# Side-chain swaps in a minibinder against a TetR/AcrR regulator

The target was a TetR/AcrR family transcriptional regulator from Rhodobacterales.

Target sequence: MNERSFSTGTRMAQANISEPPVQPDHRSVEILDGVRRAFSEKGFDGASMQDLARSCGMSVGNFYRYFPSKAAIVAALILRDLAEMEQSFRAILASDDPLSGLRATVRFRVSEASCIGEGQLWAEITAAALRKAEISAVTTHMEHEIVGYLTAIFAKVKGIDPEAARDRYYPQAMLIIMLVKSASMHPAENSVTQTRLTDLLLRTIDRTIDDVAADDLKGRTYA

Starting binder sequence: NPLGNTKSEIEFFERLMRRLYEKKMRRVRFKFRVSGGKDLKQFRKDVREVKRQIRKRAKILLGV

All structures and binding outcomes here were predicted by computer, and none were measured.

## Trial 1: Ser8 to Thr

Ser8, in the binder's first helix, rested against target Asp97. With Thr there, predicted affinity rose sharply, and the variant became the running best. Thr8 kept that contact and added target Ser100, while binder Lys23 gained a salt bridge to target Glu112. The extra methyl group probably improved the local fit.

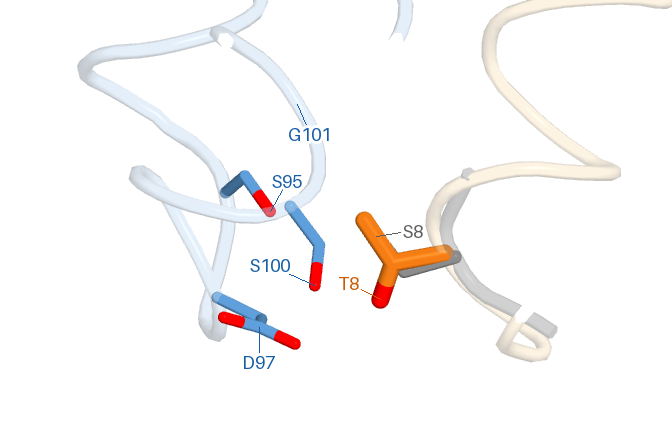
Ser8 to Thr, with the old side chain gray, the new one orange, and target Ser95, Asp97, Ser100 and Gly101 blue. Only one of the repeated predictions is pictured each time, with dashes for its possible hydrogen bonds; the text counts only contacts that most of the models share.

## Trial 2: Arg57 to Leu

In the binder's second helix, Arg57 touched target Ser111. The variant was predicted to bind far more weakly. It could not be placed reliably on the target, so no contacts explained the loss.

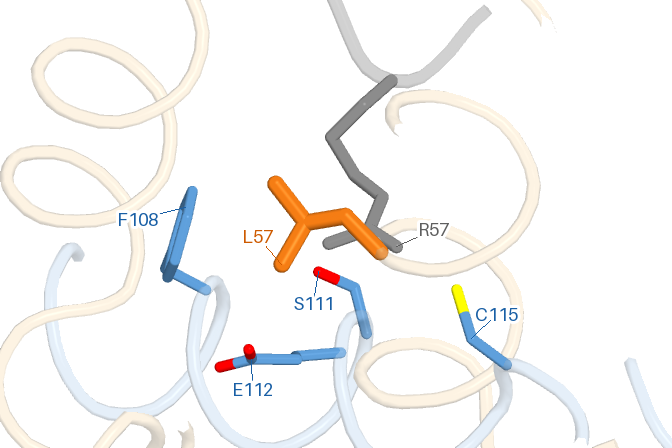
Arg57 to Leu, overlaid on the earlier pose beside target Ser111 and Glu112.

## Trial 3: Ser35 to Glu and Arg57 to Leu

The same swap beside target Ser111 was paired with one at binder Ser35, a first-helix residue with no lasting target contact. Predicted binding was again greatly reduced, and the pose was uncertain. Leu57 alone had done similar damage, leaving Glu35's effect unknown.

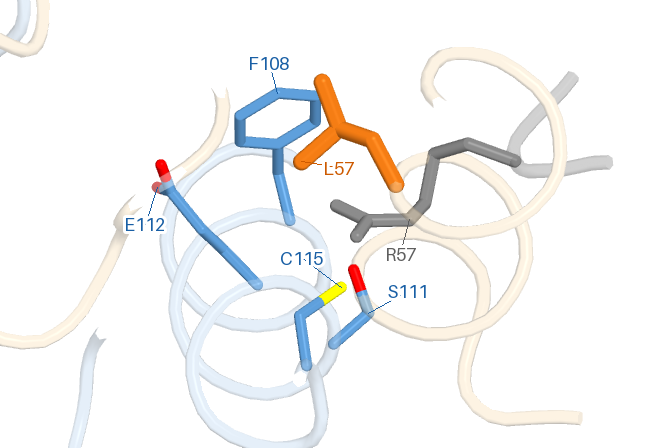
Arg57 to Leu in the double variant, overlaid on the earlier pose near target Phe108 and Ser111.

## Trial 4: Leu16 to Gln and Leu61 to Asn

Binder Leu16 lay against target Thr105 and Phe108, and Leu61, on the binder's second helix, met target Arg107 and Phe108. Predicted affinity fell steeply. No dependable pose emerged, but two polar amides may have covered the Phe108 ring poorly.

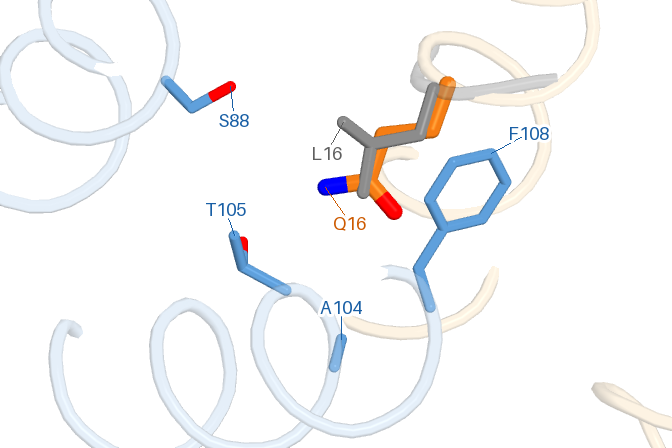
Leu16 to Gln, superimposed on the earlier pose near target Thr105 and Phe108.

## Trial 5: Phe13 to His and Arg19 to Pro

Binder Phe13 contacted target Ala104, Arg107 and Phe108, while binder Arg19 hydrogen-bonded to target Gln87, Ser88 and the Glu84 backbone. The pair was predicted to be very harmful. His13 retained only Ala104, adding a hydrogen bond to its backbone, and Pro19 made no consistent contact. Lost packing, lost hydrogen bonds and proline's tendency to break helices could all have contributed.

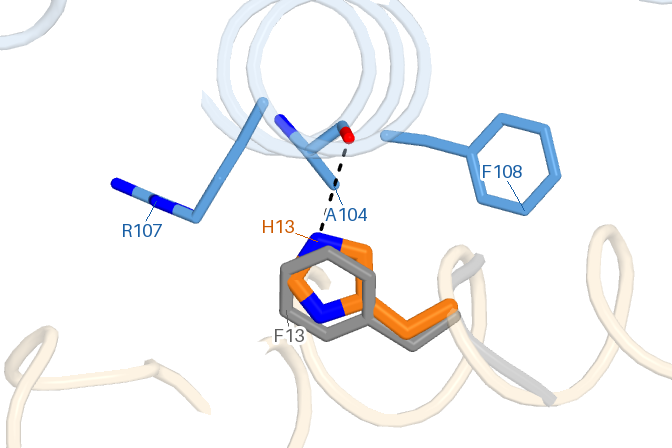
Phe13 to His, with target Ala104, Arg107 and Phe108.

## Trial 6: Leu61 to Thr

Binder Leu61, lying against target Arg107 and Phe108, was now swapped alone. Predicted affinity decreased greatly. Thr61 only grazed target Arg107 and Ser111, and binder Lys31 lost contact with target Arg37. Threonine was probably too short and polar to cover Phe108.

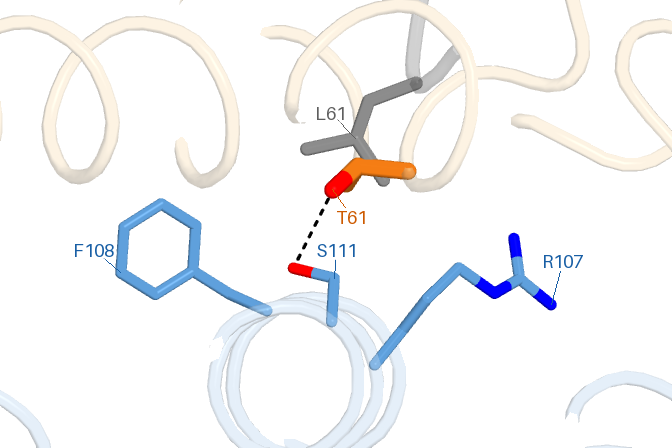
Leu61 to Thr, with target Arg107, Phe108 and Ser111.

## Trial 7: Thr8 to Asn and Met17 to Ile

Binder Thr8 touched target Asp97 and Ser100, and binder Met17 leaned on target Phe108. The variant was predicted to bind much more weakly. Its placement was unreliable, so the cause could not be traced to either swap.

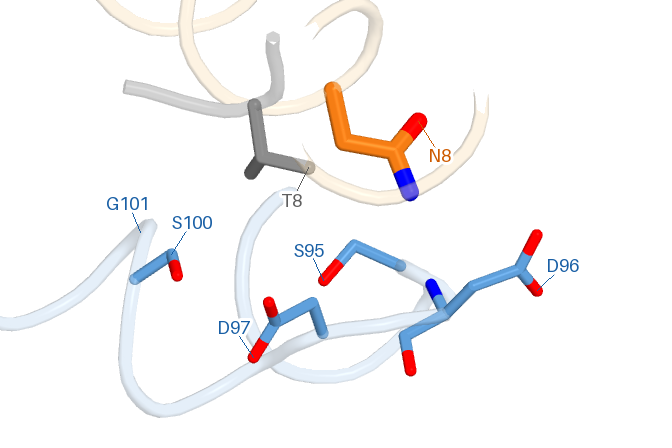
Thr8 to Asn, near target Asp97 and Ser100.

## Trial 8: Glu9 to Leu

Early in the binder's first helix, Glu9 sat against target Ser100 and Ala104. Leucine was predicted to be severely harmful, and no trustworthy pose resulted. Glu9 had formed a salt bridge with target Arg107 in the starting design, hinting that this site suited a long, acidic side chain.

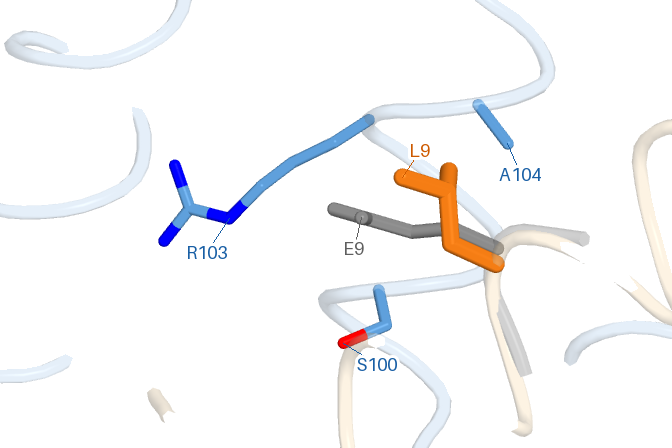
Glu9 to Leu, with target Ser100, Arg103 and Ala104.

## Trial 9: Thr6 to Ser and Arg15 to Tyr

Thr6, in a binder loop, brushed target Ser100, and binder Arg15 just reached target Ala91. Predicted affinity fell a long way. Ser6 still brushed Ser100, Tyr15 lightly met target Gln87 and Ala91, and binder Thr8 lost target Asp97. These small shifts did not readily explain so large a loss.

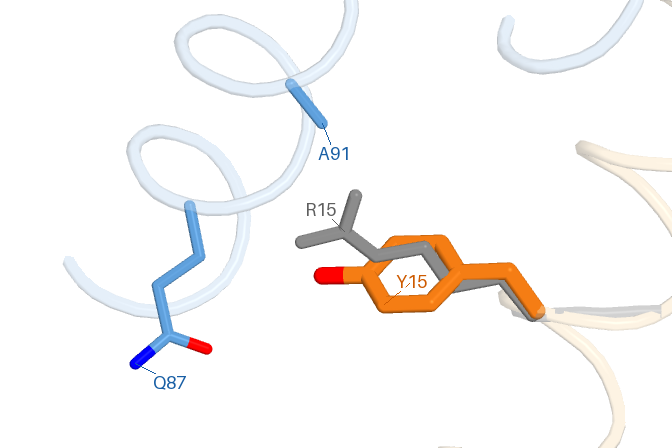
Arg15 to Tyr, with target Gln87 and Ala91.

## Trial 10: Thr6 to Ser and Leu20 to Trp

The loop swap near target Ser100 returned alongside one at binder Leu20, which contacted target Phe108. Predicted binding was essentially unchanged, and neither swap was kept. Trp20 spanned target Phe108 and Glu112. Binder Lys24 gained a salt bridge to target Glu118, while binder Arg19 lost its hydrogen bond to the target Glu84 backbone, so gains and losses may have balanced. The tolerance of Ser6 here suggested that Tyr15 was the problem in trial 9.

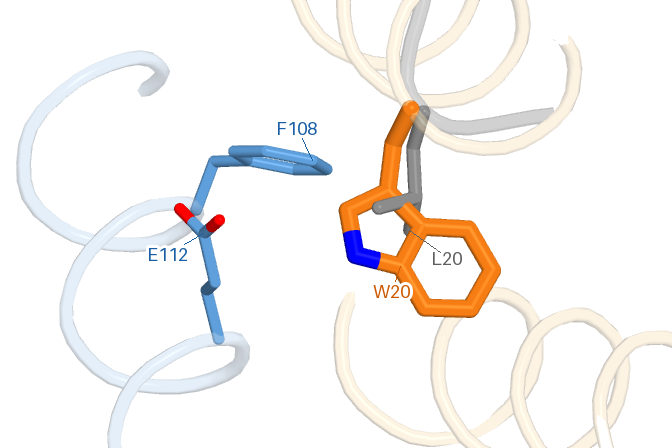
Leu20 to Trp, with target Phe108 and Glu112.

## Trial 11: Leu16 to His and Arg57 to Leu

Binder Leu16 touched target Thr105 and Phe108, and binder Arg57 touched target Ser111. Predicted affinity increased, and both swaps joined Thr8 in the running best.

His16 kept both contacts and added a hydrogen bond to Thr105, while Leu57 nestled against target Ser111, Cys115 and Ile116. Binder Leu20, Gln53 and Lys56 picked up target Glu112, Ile116 and Cys115, respectively, although binder Lys23 lost its salt bridge to Glu112.

Leu57 alone had been predicted to be very harmful, so its outcome depended on position 16. Histidine's ring can both pack and hydrogen-bond, and it may have steadied a pose in which leucine reached the nonpolar Cys115 and Ile116. His16 was never tried alone.

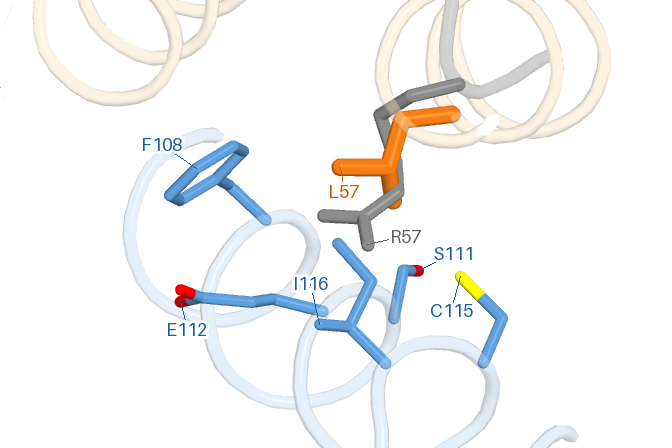
Arg57 to Leu, with target Ser111, Cys115 and Ile116.

## Trial 12: Phe12 to Thr and Arg27 to Ile

Binder Phe12 sat among target Ala91, Ile92, Ser95 and Gly101. Binder Arg27 formed salt bridges with target Asp33 and Glu118, close to the target's like-charged Arg36 and Arg80. Predicted binding was drastically reduced. The binder adopted a different pose, with Thr12 skimming target Gln87 and Ile27 against target Ser114 and Glu118. Losing the aromatic anchor, the salt bridges or both may have let it shift.

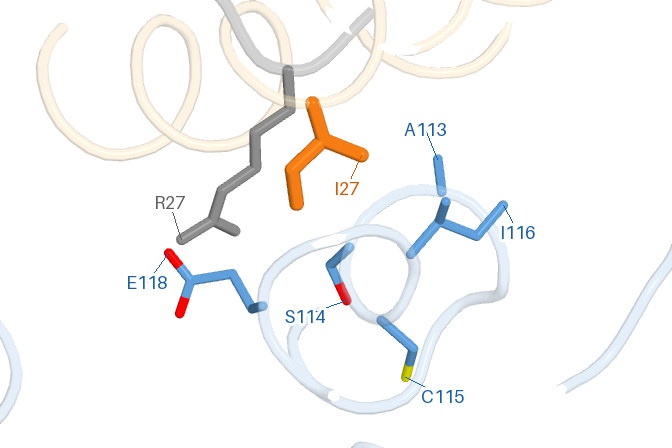
Arg27 to Ile, with the old binder overlaid on the new pose near target Ser114 and Glu118.

## Trial 13: Arg27 to Gln

This swap changed only binder Arg27, the partner of target Asp33 and Glu118. It was predicted to be harmless, though it was not carried forward. Gln27 still touched Asp33, and relief from repulsion by target Arg36 and Arg80 may have offset the lost salt bridges. This made the Phe12 swap the likelier cause in trial 12, although Ile27 was not tested alone.

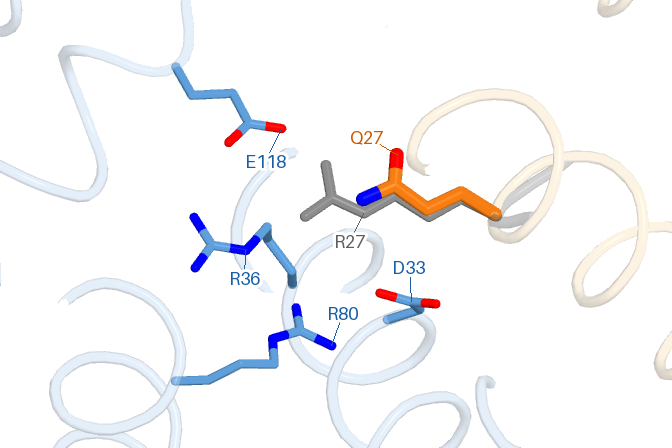
Arg27 to Gln, with target Asp33, Arg36, Arg80 and Glu118.

## Trial 14: Phe13 to Trp and Lys31 to Trp

Binder Phe13 lay against target Ala104 and Arg107, and binder Lys31 against target Arg37. A large decrease in predicted affinity followed. Both tryptophans kept those contacts, and they added hydrogen bonds to the target backbone at Ala104 and Asp33, respectively. The contacts did not explain the loss, though the added bulk may have fitted poorly.

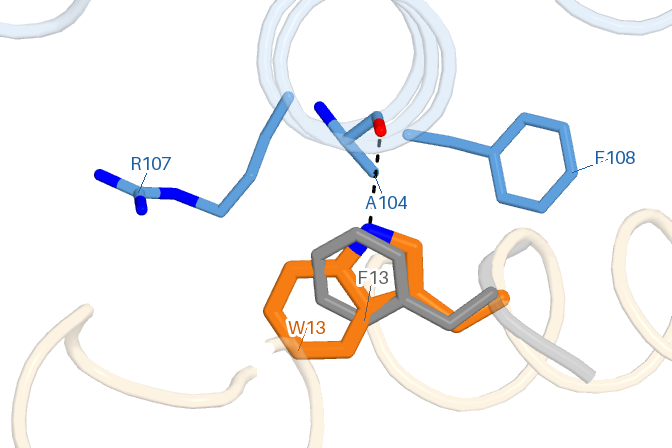
Phe13 to Trp, with target Ala104, Arg107 and Phe108.

## Trial 15: Glu9 to Asp

Binder Glu9 still rested on target Ser100 and Ala104. With Asp, the design was predicted to bind more weakly. Asp9 scarcely reached either residue, and binder Thr8 lost target Asp97. Because the charge was preserved, side-chain length appeared to matter.

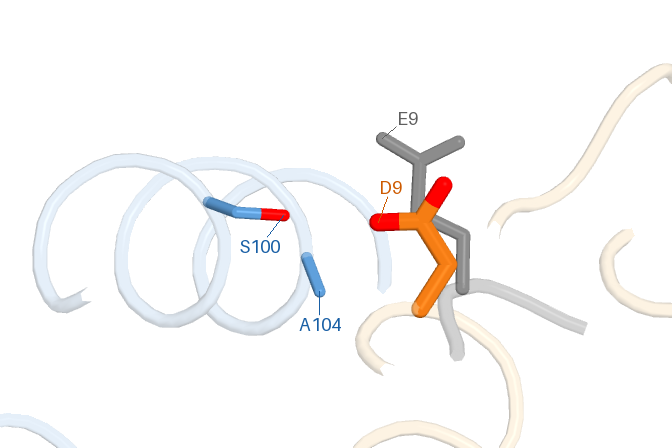
Glu9 to Asp, with target Ser100 and Ala104.

## Trial 16: Arg26 to Lys

Binder Arg26 touched target Val29 and formed a salt bridge with target Asp33, near the target's like-charged Arg80. Predicted binding stayed about the same, and the running best was retained. Lys26 held no stable contact, suggesting that the arginine's interactions had offered little net benefit.

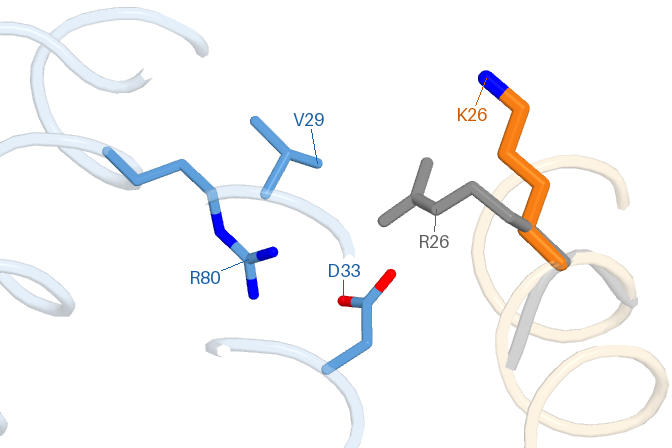
Arg26 to Lys, with target Val29, Asp33 and Arg80.

## The overall best design

The trial 11 variant, carrying Thr8, His16 and Leu57, ranked highest and was predicted to bind far more tightly than the starting design.

Final binder sequence: NPLGNTKTEIEFFERHMRRLYEKKMRRVRFKFRVSGGKDLKQFRKDVREVKRQIRKLAKILLGV

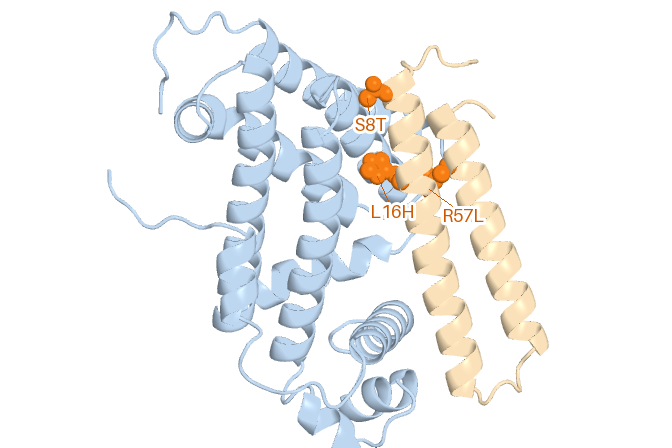
The final complex, with the target pale blue, the binder pale orange and the side chains that differ from the start as orange spheres.

## What the target wants from a binder

The predictions favored nonpolar cover around target Ala104, Arg107 and Phe108, supplied by binder Phe13, Met17, Leu20 and Leu61, with binder Phe12 against target Ala91 and Ile92. Of these, only Leu61 was tested by a single swap. They also favored threonine at binder position 8, glutamate's reach at 9, and His16 together with Leu57, engaging target Thr105 and the Cys115 and Ile116 patch.

Binder positions 26 and 27, amid mixed target charges, tolerated Lys and Gln, respectively, and position 20 accepted Trp alongside Ser6. The predictions disfavored a small polar residue at 61, Leu or Asp at 9, and Leu57 without His16. Paired swaps gave less certain warnings against shrinking Phe12, replacing Phe13, and placing Tyr at 15 or Pro at 19.